# Fitting a Minibinder to a PadR Helical Surface

How does a small protein grip a surface that is both oily and charged? Nonpolar side chains favor burial, while charged and polar groups need water or a suitable partner. This site poses both demands, with aromatic and aliphatic residues alongside arginines and aspartates, on helices and an adjoining loop.

The target is a bacterial PadR N-terminal domain-containing transcription regulator, possibly just one domain of it.

Target sequence: MSRPAPQPPRVDYGSRAYWAGTIKMGLSKFFLLRALHDGPMHGYDLARAVERMTGGCCSPSEGALYPVLREFEEGGFVTGEDQVVQGRRRRVYALTAAGREAFRVALAAWLEATDALRDCCRGFGTAAGRCRASSRKDRCHD

Starting binder: MSEERLREAYDEIIEEARKLLPNEKHIRVVARQFFEQYKATGDAEIALRFAKSFAAFYAMFNGNDQ

Here is the predicted structure of the unmutated complex.
């Protein structure tokens, strides 16, 4: 009889690192679409483009890059085509029309989400009548 | 979109980035986000909105919280 499996560490939903990482994962997918918006490229160059574009903040990890690209291909958002470049076989990725629309949807969703969050916190440090920051500027009083 | 409005949006994002980030290299990343989104959308207001939100997020990793 096998021993009970060890319990996995609980996710610390109270940590800033968890929530920053969650946002980074979503932005990584967004920036993959953004980089391909400029034209087809193979996966190595795509990873480099996202790294340069984001100053390193939102690059997909090596373990995440190709699974995400496969997911995009399976969904019809990206095509992959093998090519020979300087004697090496490389897979070149390109956005489909659906992929271009997905980019527009993701951009709109990001903007709407950040606007909504900004509105939620606006009263903490703005005009009287809703929420007013104290001398520390982040407190709200009813 | 007028060239004047594009310039105003760029100046606004640079001013915002300087409040959040410690040096010109990091500010250039935010400026790049503005132009990347402008290139993709043709819309300086969208580019400005995105770059502001990116700058706040980017500062979580690189910012001066002084």
């Amino acid at each position: 009889m096998s021993r009970p499996a060890p319990q996995p560490p609980r996710v610390d939903y109270g940590s800033r690192a968890y929530w920053a990482g969650t946002i980074k994962m979503g932005l990584s997918k967004f920036f993959l679409l953004r980089a391909l918006h400029d034209g087809p490229m193979h996966g190595y160059d795509l990873a480099r483009a996202v790294e340069r574009m984001t100053g390193g903040c939102c690059s997909p990890s090596e373990g995440a890059l190709y699974p995400v690209l496969r997911e995009f291909e399976e969904g019809g958002f990206v095509t992959g085509e093998d090519q020979v470049v300087q004697g090496r076989r490389r897979r070149v990725y390109a956005l489909t029309a659906a992929g271009r629309e997905a980019f527009r949807v993701a951009l709109a969703a990001w903007l709407e989400a950040t606007d909504a969050l900004r509105d939620c916190c606006r009263g903490f440090g703005t005009a009287a009548g809703r929420c007013r920051a104290s001398s520390r500027k982040d407190r709200c009083h009813d | 979109m007028s060239e004047e409005r594009l310039r105003e949006a760029y100046d606004e994002i640079i001013e915002e980035a300087r409040k959040l980030l410690p040096n010109e290299k990091h500010i250039r990343v935010v400026a790049r986000q503005f132009f990347e989104q402008y290139k993709a959308t043709g819309d300086a207001e969208i580019a400005l909105r995105f770059a502001k939100s990116f700058a706040a997020f980017y500062a979580m990793f690189n910012g001066n919280d002084q």

The 66-residue binder meets the target through its second and third helices. Nothing here is measured in a lab: structures and outcomes alike are computer predictions. Each candidate makes one or more swaps in the binder and is compared with the parent sequence, the best design so far.

## 1. Gln37→Ile

Q: How does predicted binding shift, if at all, with Gln37→Ile?

A: It shifts upward. On helix 2, glutamine only grazes a largely nonpolar target patch, whereas isoleucine settles against the target's Phe30. A hydrocarbon probably suits that ring better than an amide does. Binder Phe57 also trades target Cys57 and Cys58 for Trp110. This candidate becomes the parent sequence.

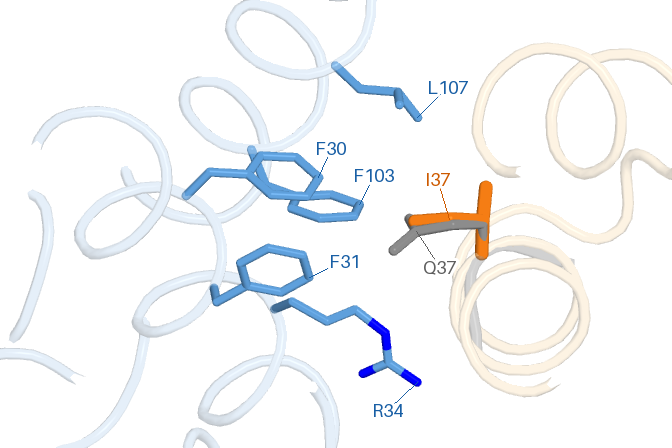
Gln37→Ile near target Phe30, Phe31 and Phe103, with the old side chain gray, the new one orange and target residues blue. Each close-up shows one of several predicted models, with close polar atoms joined by dashes; some don't hold up in repeat predictions, and the text doesn't count them.

## 2. Arg32→Ala

Q: Is Arg32→Ala expected to make the binder stick better?

A: No, predicted binding worsens. Arginine reaches from helix 2 to lie against the target's Met53, while alanine makes no lasting contact. Something about the long, charged side chain appears useful, so the parent sequence keeps it.

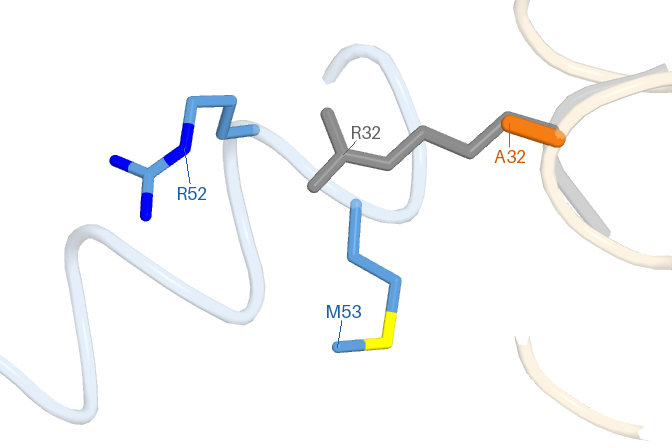
Arg32→Ala beside target Arg52 and Met53.

## 3. Tyr58→Val

Q: Is the effect of Tyr58→Val on predicted affinity positive, negative or null?

A: Strongly negative. The tyrosine on helix 3 rests on Cys57 in the target's loop. Valine loses that contact, and binder Val29 parts from target Gly55. A short, branched residue probably cannot cover the loop as a ring can. Tyrosine stays.

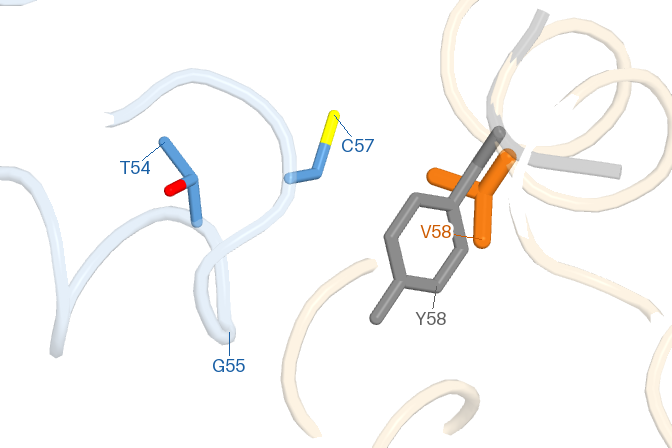
Tyr58→Val near target Thr54, Gly55 and Cys57.

## 4. Lys39→Glu

Q: Which way, if any, does Lys39→Glu move predicted binding?

A: It hardly moves. On helix 2, lysine forms a salt bridge with target Asp38 but also sits near the positive target Arg34. Glutamate gives up both the attraction and the repulsion and merely brushes that arginine, so the changes may cancel. The parent sequence stands.

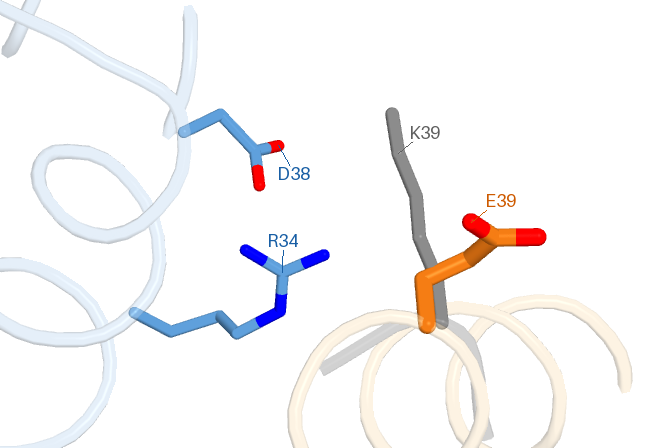
Lys39→Glu beside target Arg34 and Asp38.

## 5. Phe54→Tyr

Q: Does Phe54→Tyr tighten the modelled binding?

A: No, it weakens it. Phenylalanine on helix 3 lies against target Phe31 and Cys57. Tyrosine keeps the first, trades the second for target Thr54, and hydrogen-bonds to that threonine's backbone. Neighboring binder residues gain loop contacts too, so the contacts alone do not explain the decline. Perhaps burying the hydroxyl costs more than its bond repays. Phenylalanine stays.

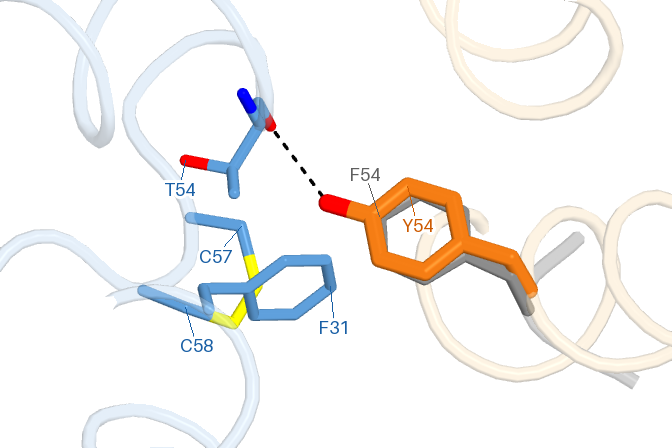
Phe54→Tyr among target Phe31, Thr54, Cys57 and Cys58.

## 6. Ile46→Phe

Q: Is Ile46→Phe positive, negative or neutral for computed affinity?

A: Sharply negative. Isoleucine on helix 3 nestles against the target's Leu107. With phenylalanine, the binder cannot be placed reliably, so its new contacts are unknown. Both residues are nonpolar, which suggests a problem of size or shape. The swap is dropped.

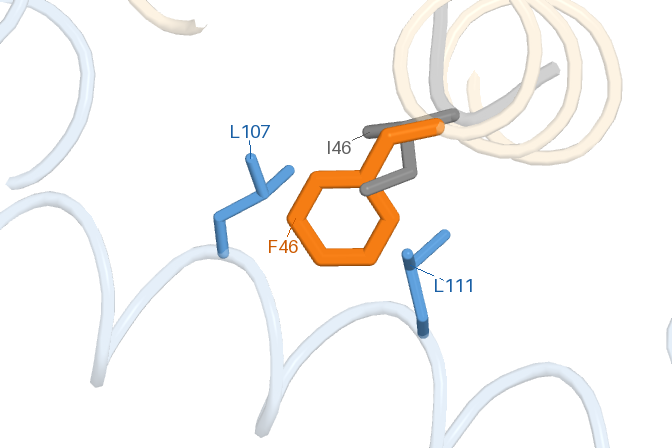
Ile46→Phe near target Leu107 and Leu111.

## 7. Glu36→Lys

Q: How does predicted binding respond to Glu36→Lys?

A: It falls steeply. Glutamate on helix 2 forms a salt bridge with target Arg34 and touches target Met53. Lysine instead sets a positive charge beside that arginine, leaves the methionine, and takes over target Asp38 from binder Lys39. Binder Arg32 and Ile37 also lose their packing. Repulsion plausibly unsettles this stretch of helix, and the parent sequence is retained.

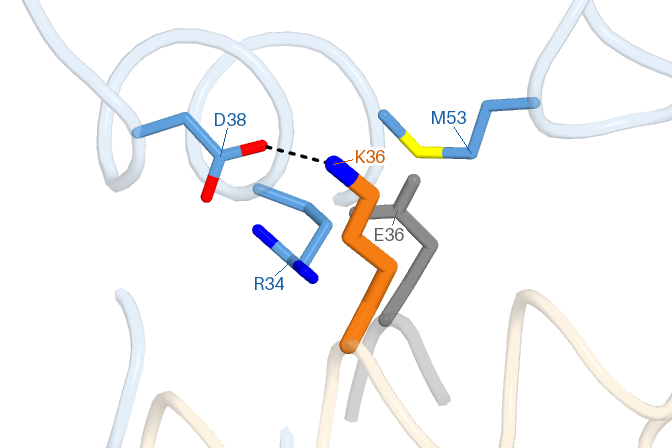
Glu36→Lys with target Arg34, Asp38 and Met53.

## 8. Gln33→Trp

Q: Is the binder predicted to hold on better with Gln33→Trp?

A: No, it is predicted to hold far worse. Glutamine on helix 2 touches target Phe31 and hydrogen-bonds to the backbone of target Met53. Tryptophan keeps both interactions and adds packing with target Phe30, Arg34 and Met53. Yet binder Val29, Glu36 and Ile37 each lose a contact, as though the bulky ring were wedging its neighbors away. The swap is not kept.

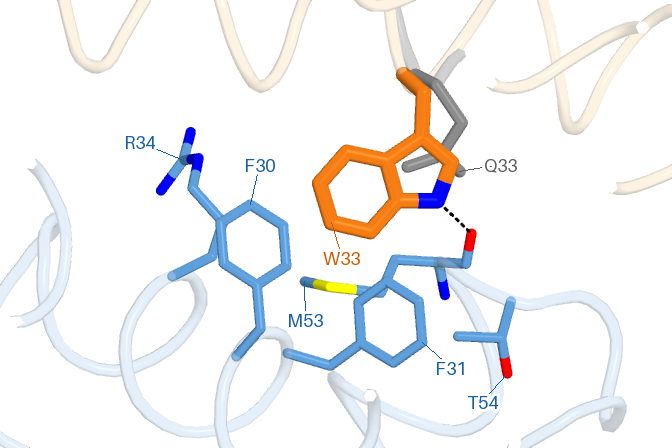
Gln33→Trp among target Phe30, Phe31, Arg34 and Met53.

## 9. Phe50→Val

Q: Is the predicted effect of Phe50→Val on affinity positive, negative or null?

A: Heavily negative. From helix 3, phenylalanine fits among target Phe30, Phe31, Leu107 and Trp110. Valine keeps only the tryptophan and picks up target Leu111, probably leaving this aromatic pocket underfilled. The parent sequence keeps its ring.

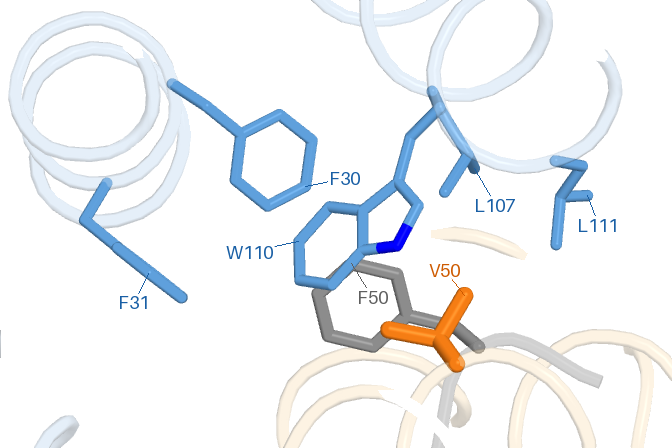
Phe50→Val with target Phe30, Phe31, Leu107, Trp110 and Leu111.

## 10. Val29→Ile/Ile37→Trp/Phe61→Leu

Q: How does modelled binding shift with Val29→Ile/Ile37→Trp/Phe61→Leu?

A: It shifts far downward. In the parent sequence, binder Val29 touches target Thr54 and Gly55, Ile37 meets target Phe30, and Phe61 meets target Ala20 and Lys24. The candidate has no dependable binding arrangement. Enlarging the two helix 2 residues might cause crowding, but no single swap can be blamed. None is carried forward.

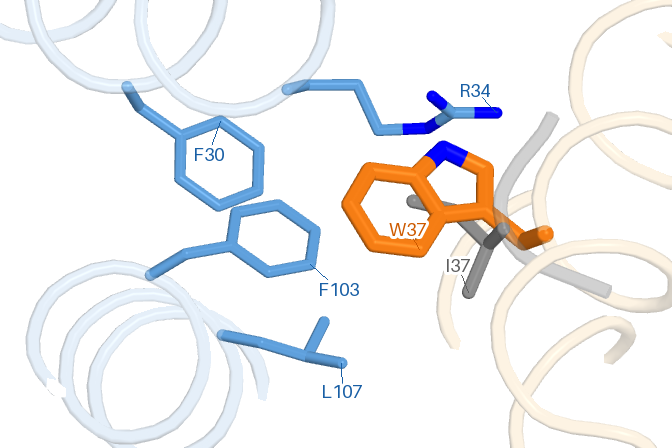
Ile37→Trp near target Phe30, Arg34, Phe103 and Leu107.

## 11. Arg32→Gln/Arg49→Met/Phe50→Leu

Q: Does Arg32→Gln/Arg49→Met/Phe50→Leu improve predicted binding?

A: No, it makes it much worse, and the binder's position becomes uncertain. The swaps alter the residue lying on target Met53, remove the charge paired with target Asp115, and take the ring out of the aromatic pocket. Any of these could contribute. The parent sequence is unchanged.

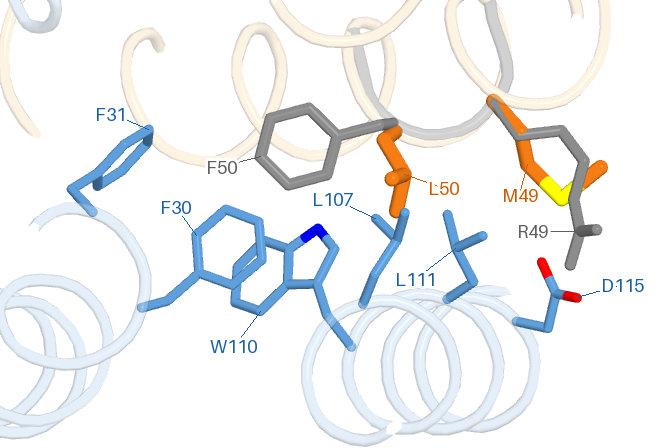
Phe50→Leu and Arg49→Met, laid onto the earlier design's pose, near target Phe30, Phe31, Trp110 and Asp115.

## 12. Arg32→Gln

Q: Taken alone, is Arg32→Gln positive, negative or null for predicted affinity?

A: Negative. Glutamine still lies against target Met53, so the contacts do not explain the loss. Since alanine also falls short, arginine's length or charge may matter beyond simply touching the methionine. Arginine stays.

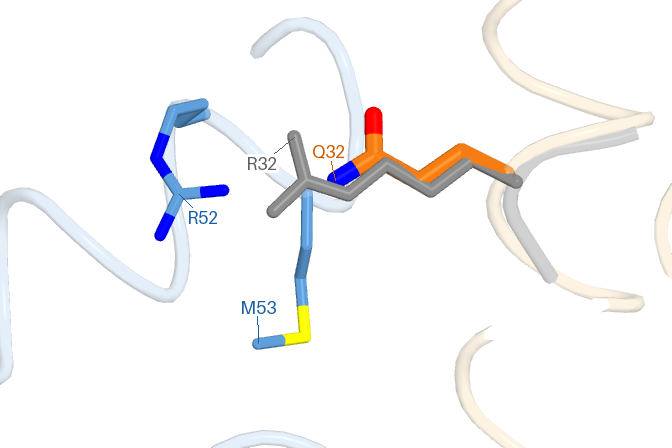
Arg32→Gln beside target Arg52 and Met53.

## 13. Gln33→Tyr/Ala40→Met/Phe57→Leu

Q: Where does Gln33→Tyr/Ala40→Met/Phe57→Leu take computed binding?

A: A long way down, with no trustworthy complex to inspect. Two swaps add bulk on helix 2, where binder Gln33 faces target Phe31 and Ala40 faces target Arg34, His37 and Phe103. The third removes a helix 3 ring spanning target Ile23, Lys24, Leu27 and Trp110. Crowding and lost packing are both plausible, but cannot be separated. All three swaps are dropped.

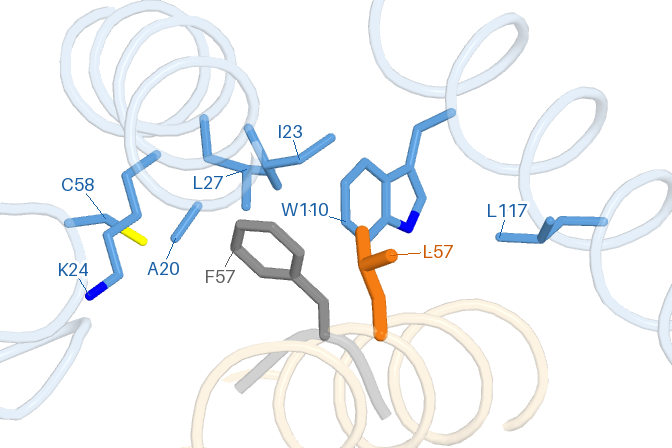
Phe57→Leu among target Ile23, Lys24, Leu27 and Trp110.

## 14. Arg49→Glu

Q: Is Arg49→Glu expected to strengthen the grip?

A: No, predicted binding weakens. Arginine on helix 3 lies along target Leu111 and forms a salt bridge with target Asp115. Glutamate preserves the packing but cannot pair with another acid, which likely accounts for the loss. The parent sequence keeps arginine.

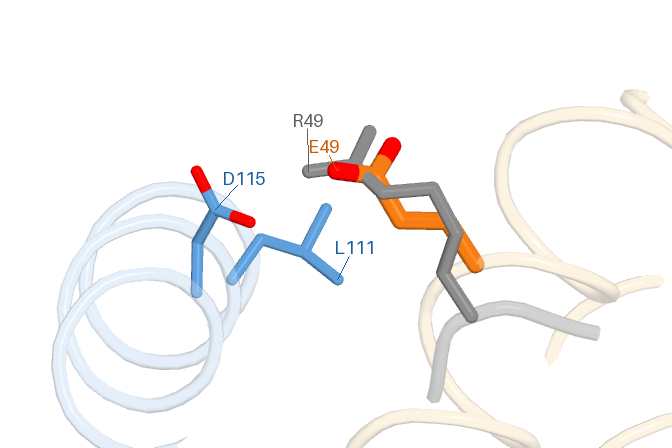
Arg49→Glu beside target Leu111 and Asp115.

## 15. Glu36→Val

Q: Is the effect of Glu36→Val on modelled affinity positive, negative or null?

A: Essentially null. Valine gives up the salt bridge to target Arg34, but keeps the backbone hydrogen bond to it and the packing on target Arg34 and Met53. It also removes a negative charge near target Asp38. The bridge thus looks dispensable, and lysine's trouble more likely comes from its positive charge or lost packing. Glutamate remains.

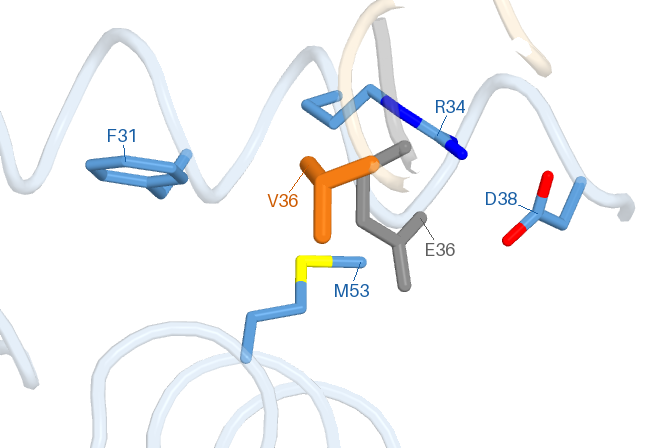
Glu36→Val with target Phe31, Arg34, Asp38 and Met53.

## 16. Ala40→Val

Q: How does predicted binding shift, if at all, with Ala40→Val?

A: It shifts upward. Both residues reach from helix 2 to target Arg34, His37 and Phe103, so valine's extra methyl groups probably fill the same space more snugly. Elsewhere, binder Phe57 regains target Cys57, while binder Lys39 loses its bridge to target Asp38. This candidate is the new parent sequence.

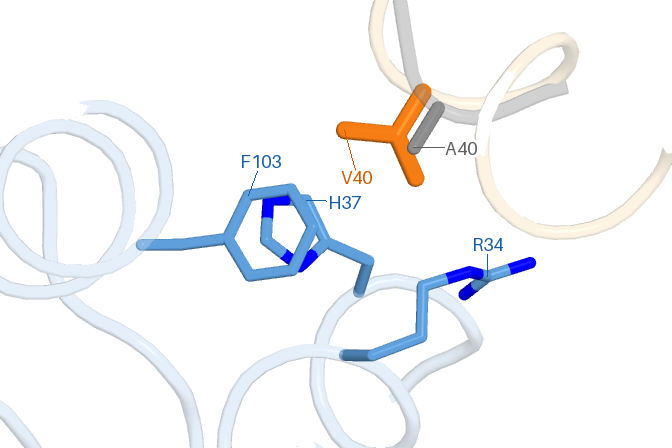
Ala40→Val against target Arg34, His37 and Phe103.

## 17. Phe50→Leu

Q: On its own, does Phe50→Leu help predicted binding?

A: No, it hurts greatly. Leucine holds on to target Leu107 and Trp110 but, like valine, misses target Phe30 and Phe31. Being nonpolar seems insufficient here without the reach and flat face of a ring. Phenylalanine stays.

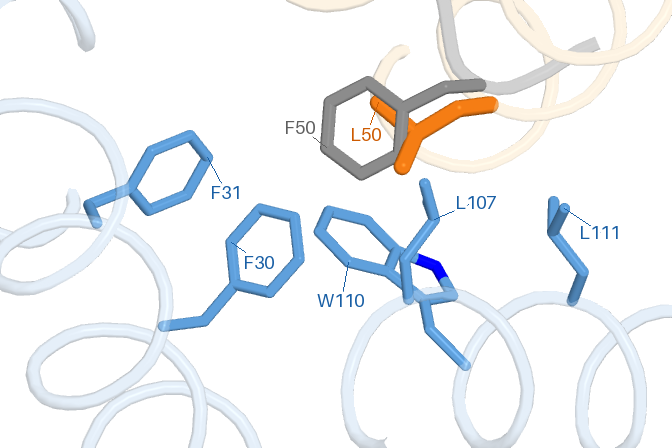
Phe50→Leu with target Phe30, Phe31, Leu107 and Trp110.

## 18. Met1→Pro/Glu24→Lys/Gln33→Val

Q: Is Met1→Pro/Glu24→Lys/Gln33→Val positive, negative or null for predicted affinity?

A: Positive. Binder positions 1, at the chain's start, and 24, on helix 2, have no lasting target contact before or after. Binder Val33 keeps target Phe31 while giving up the hydrogen bond to target Met53's backbone, and binder Phe61 now meets target Cys57. A compact nonpolar residue may suit position 33, but the other swaps could act through fold or charge, so credit belongs to the set. All three enter the parent sequence.

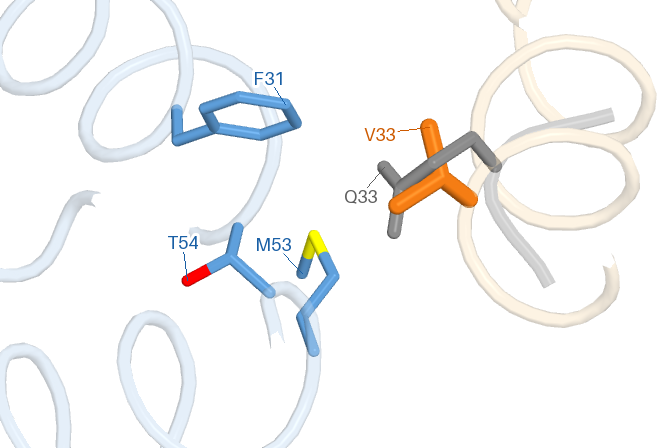
Gln33→Val near target Phe31, Met53 and Thr54.

## 19. Phe61→Gly

Q: Which way, if any, does Phe61→Gly move predicted binding?

A: It stays about level. Phenylalanine, late in helix 3, touches target Cys57, and glycine makes no lasting contact. The ring's partners vary between designs, which suggests a loosely held residue that contributes little. The parent sequence stands.

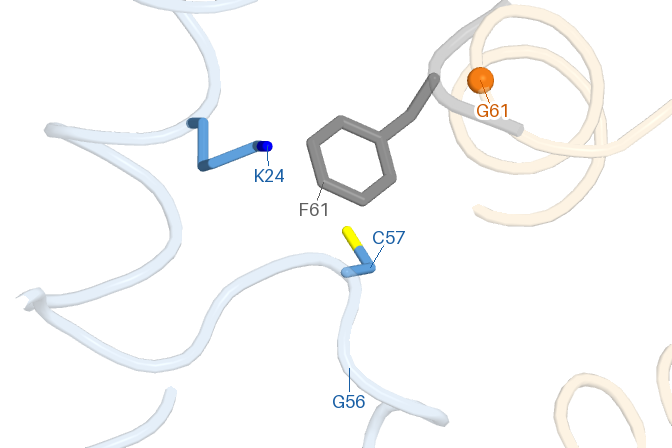
Phe61→Gly near target Lys24, Gly56 and Cys57.

## What the target wants

The best design is candidate 18, which carries Met1→Pro/Glu24→Lys/Gln33→Val/Gln37→Ile/Ala40→Val. It is predicted to bind far better than the starting binder, with a confidently modelled interface.

Final binder: PSEERLREAYDEIIEEARKLLPNKKHIRVVARVFFEIYKVTGDAEIALRFAKSFAAFYAMFNGNDQ

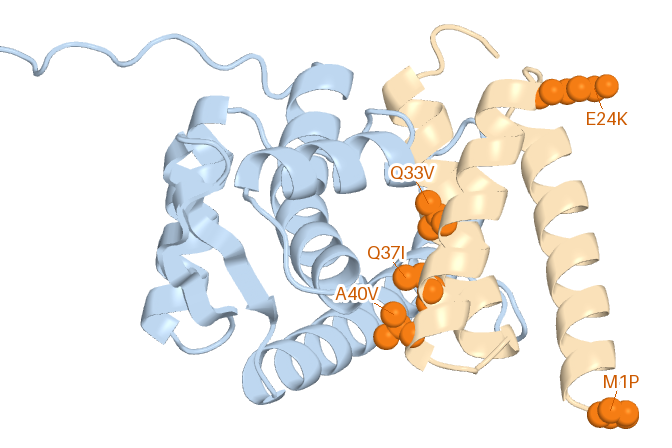
The whole final complex, with the target pale blue, the binder pale orange and side chains that differ from the start as orange spheres.

On the binder's helix 3, the predictions favor Phe50 in the target's aromatic pocket, Phe54 without a hydroxyl, Tyr58 against the target's loop, Ile46 against target Leu107, and a positive Arg49 opposite target Asp115. Binder Ser53 hydrogen-bonds to target Trp110, and binder Phe57 packs broadly around target Ile23 and Leu27, though neither is tested alone.

On helix 2, they favor compact, branched nonpolar residues: Ile37 against target Phe30, Val40 against target Phe103 and, less certainly, Val33 against target Phe31. Arginine is preferred at binder position 32, while positions 36, 39 and 61 tolerate valine, glutamate and glycine respectively.

The predictions argue against replacing the rings at binder positions 50 and 58 with smaller aliphatic residues, forcing large rings into 33 or 46, or placing lysine at 36 or glutamate at 49. Overall, they favor a close nonpolar fit with compatible charges around it, and extra contacts alone are no promise of a gain.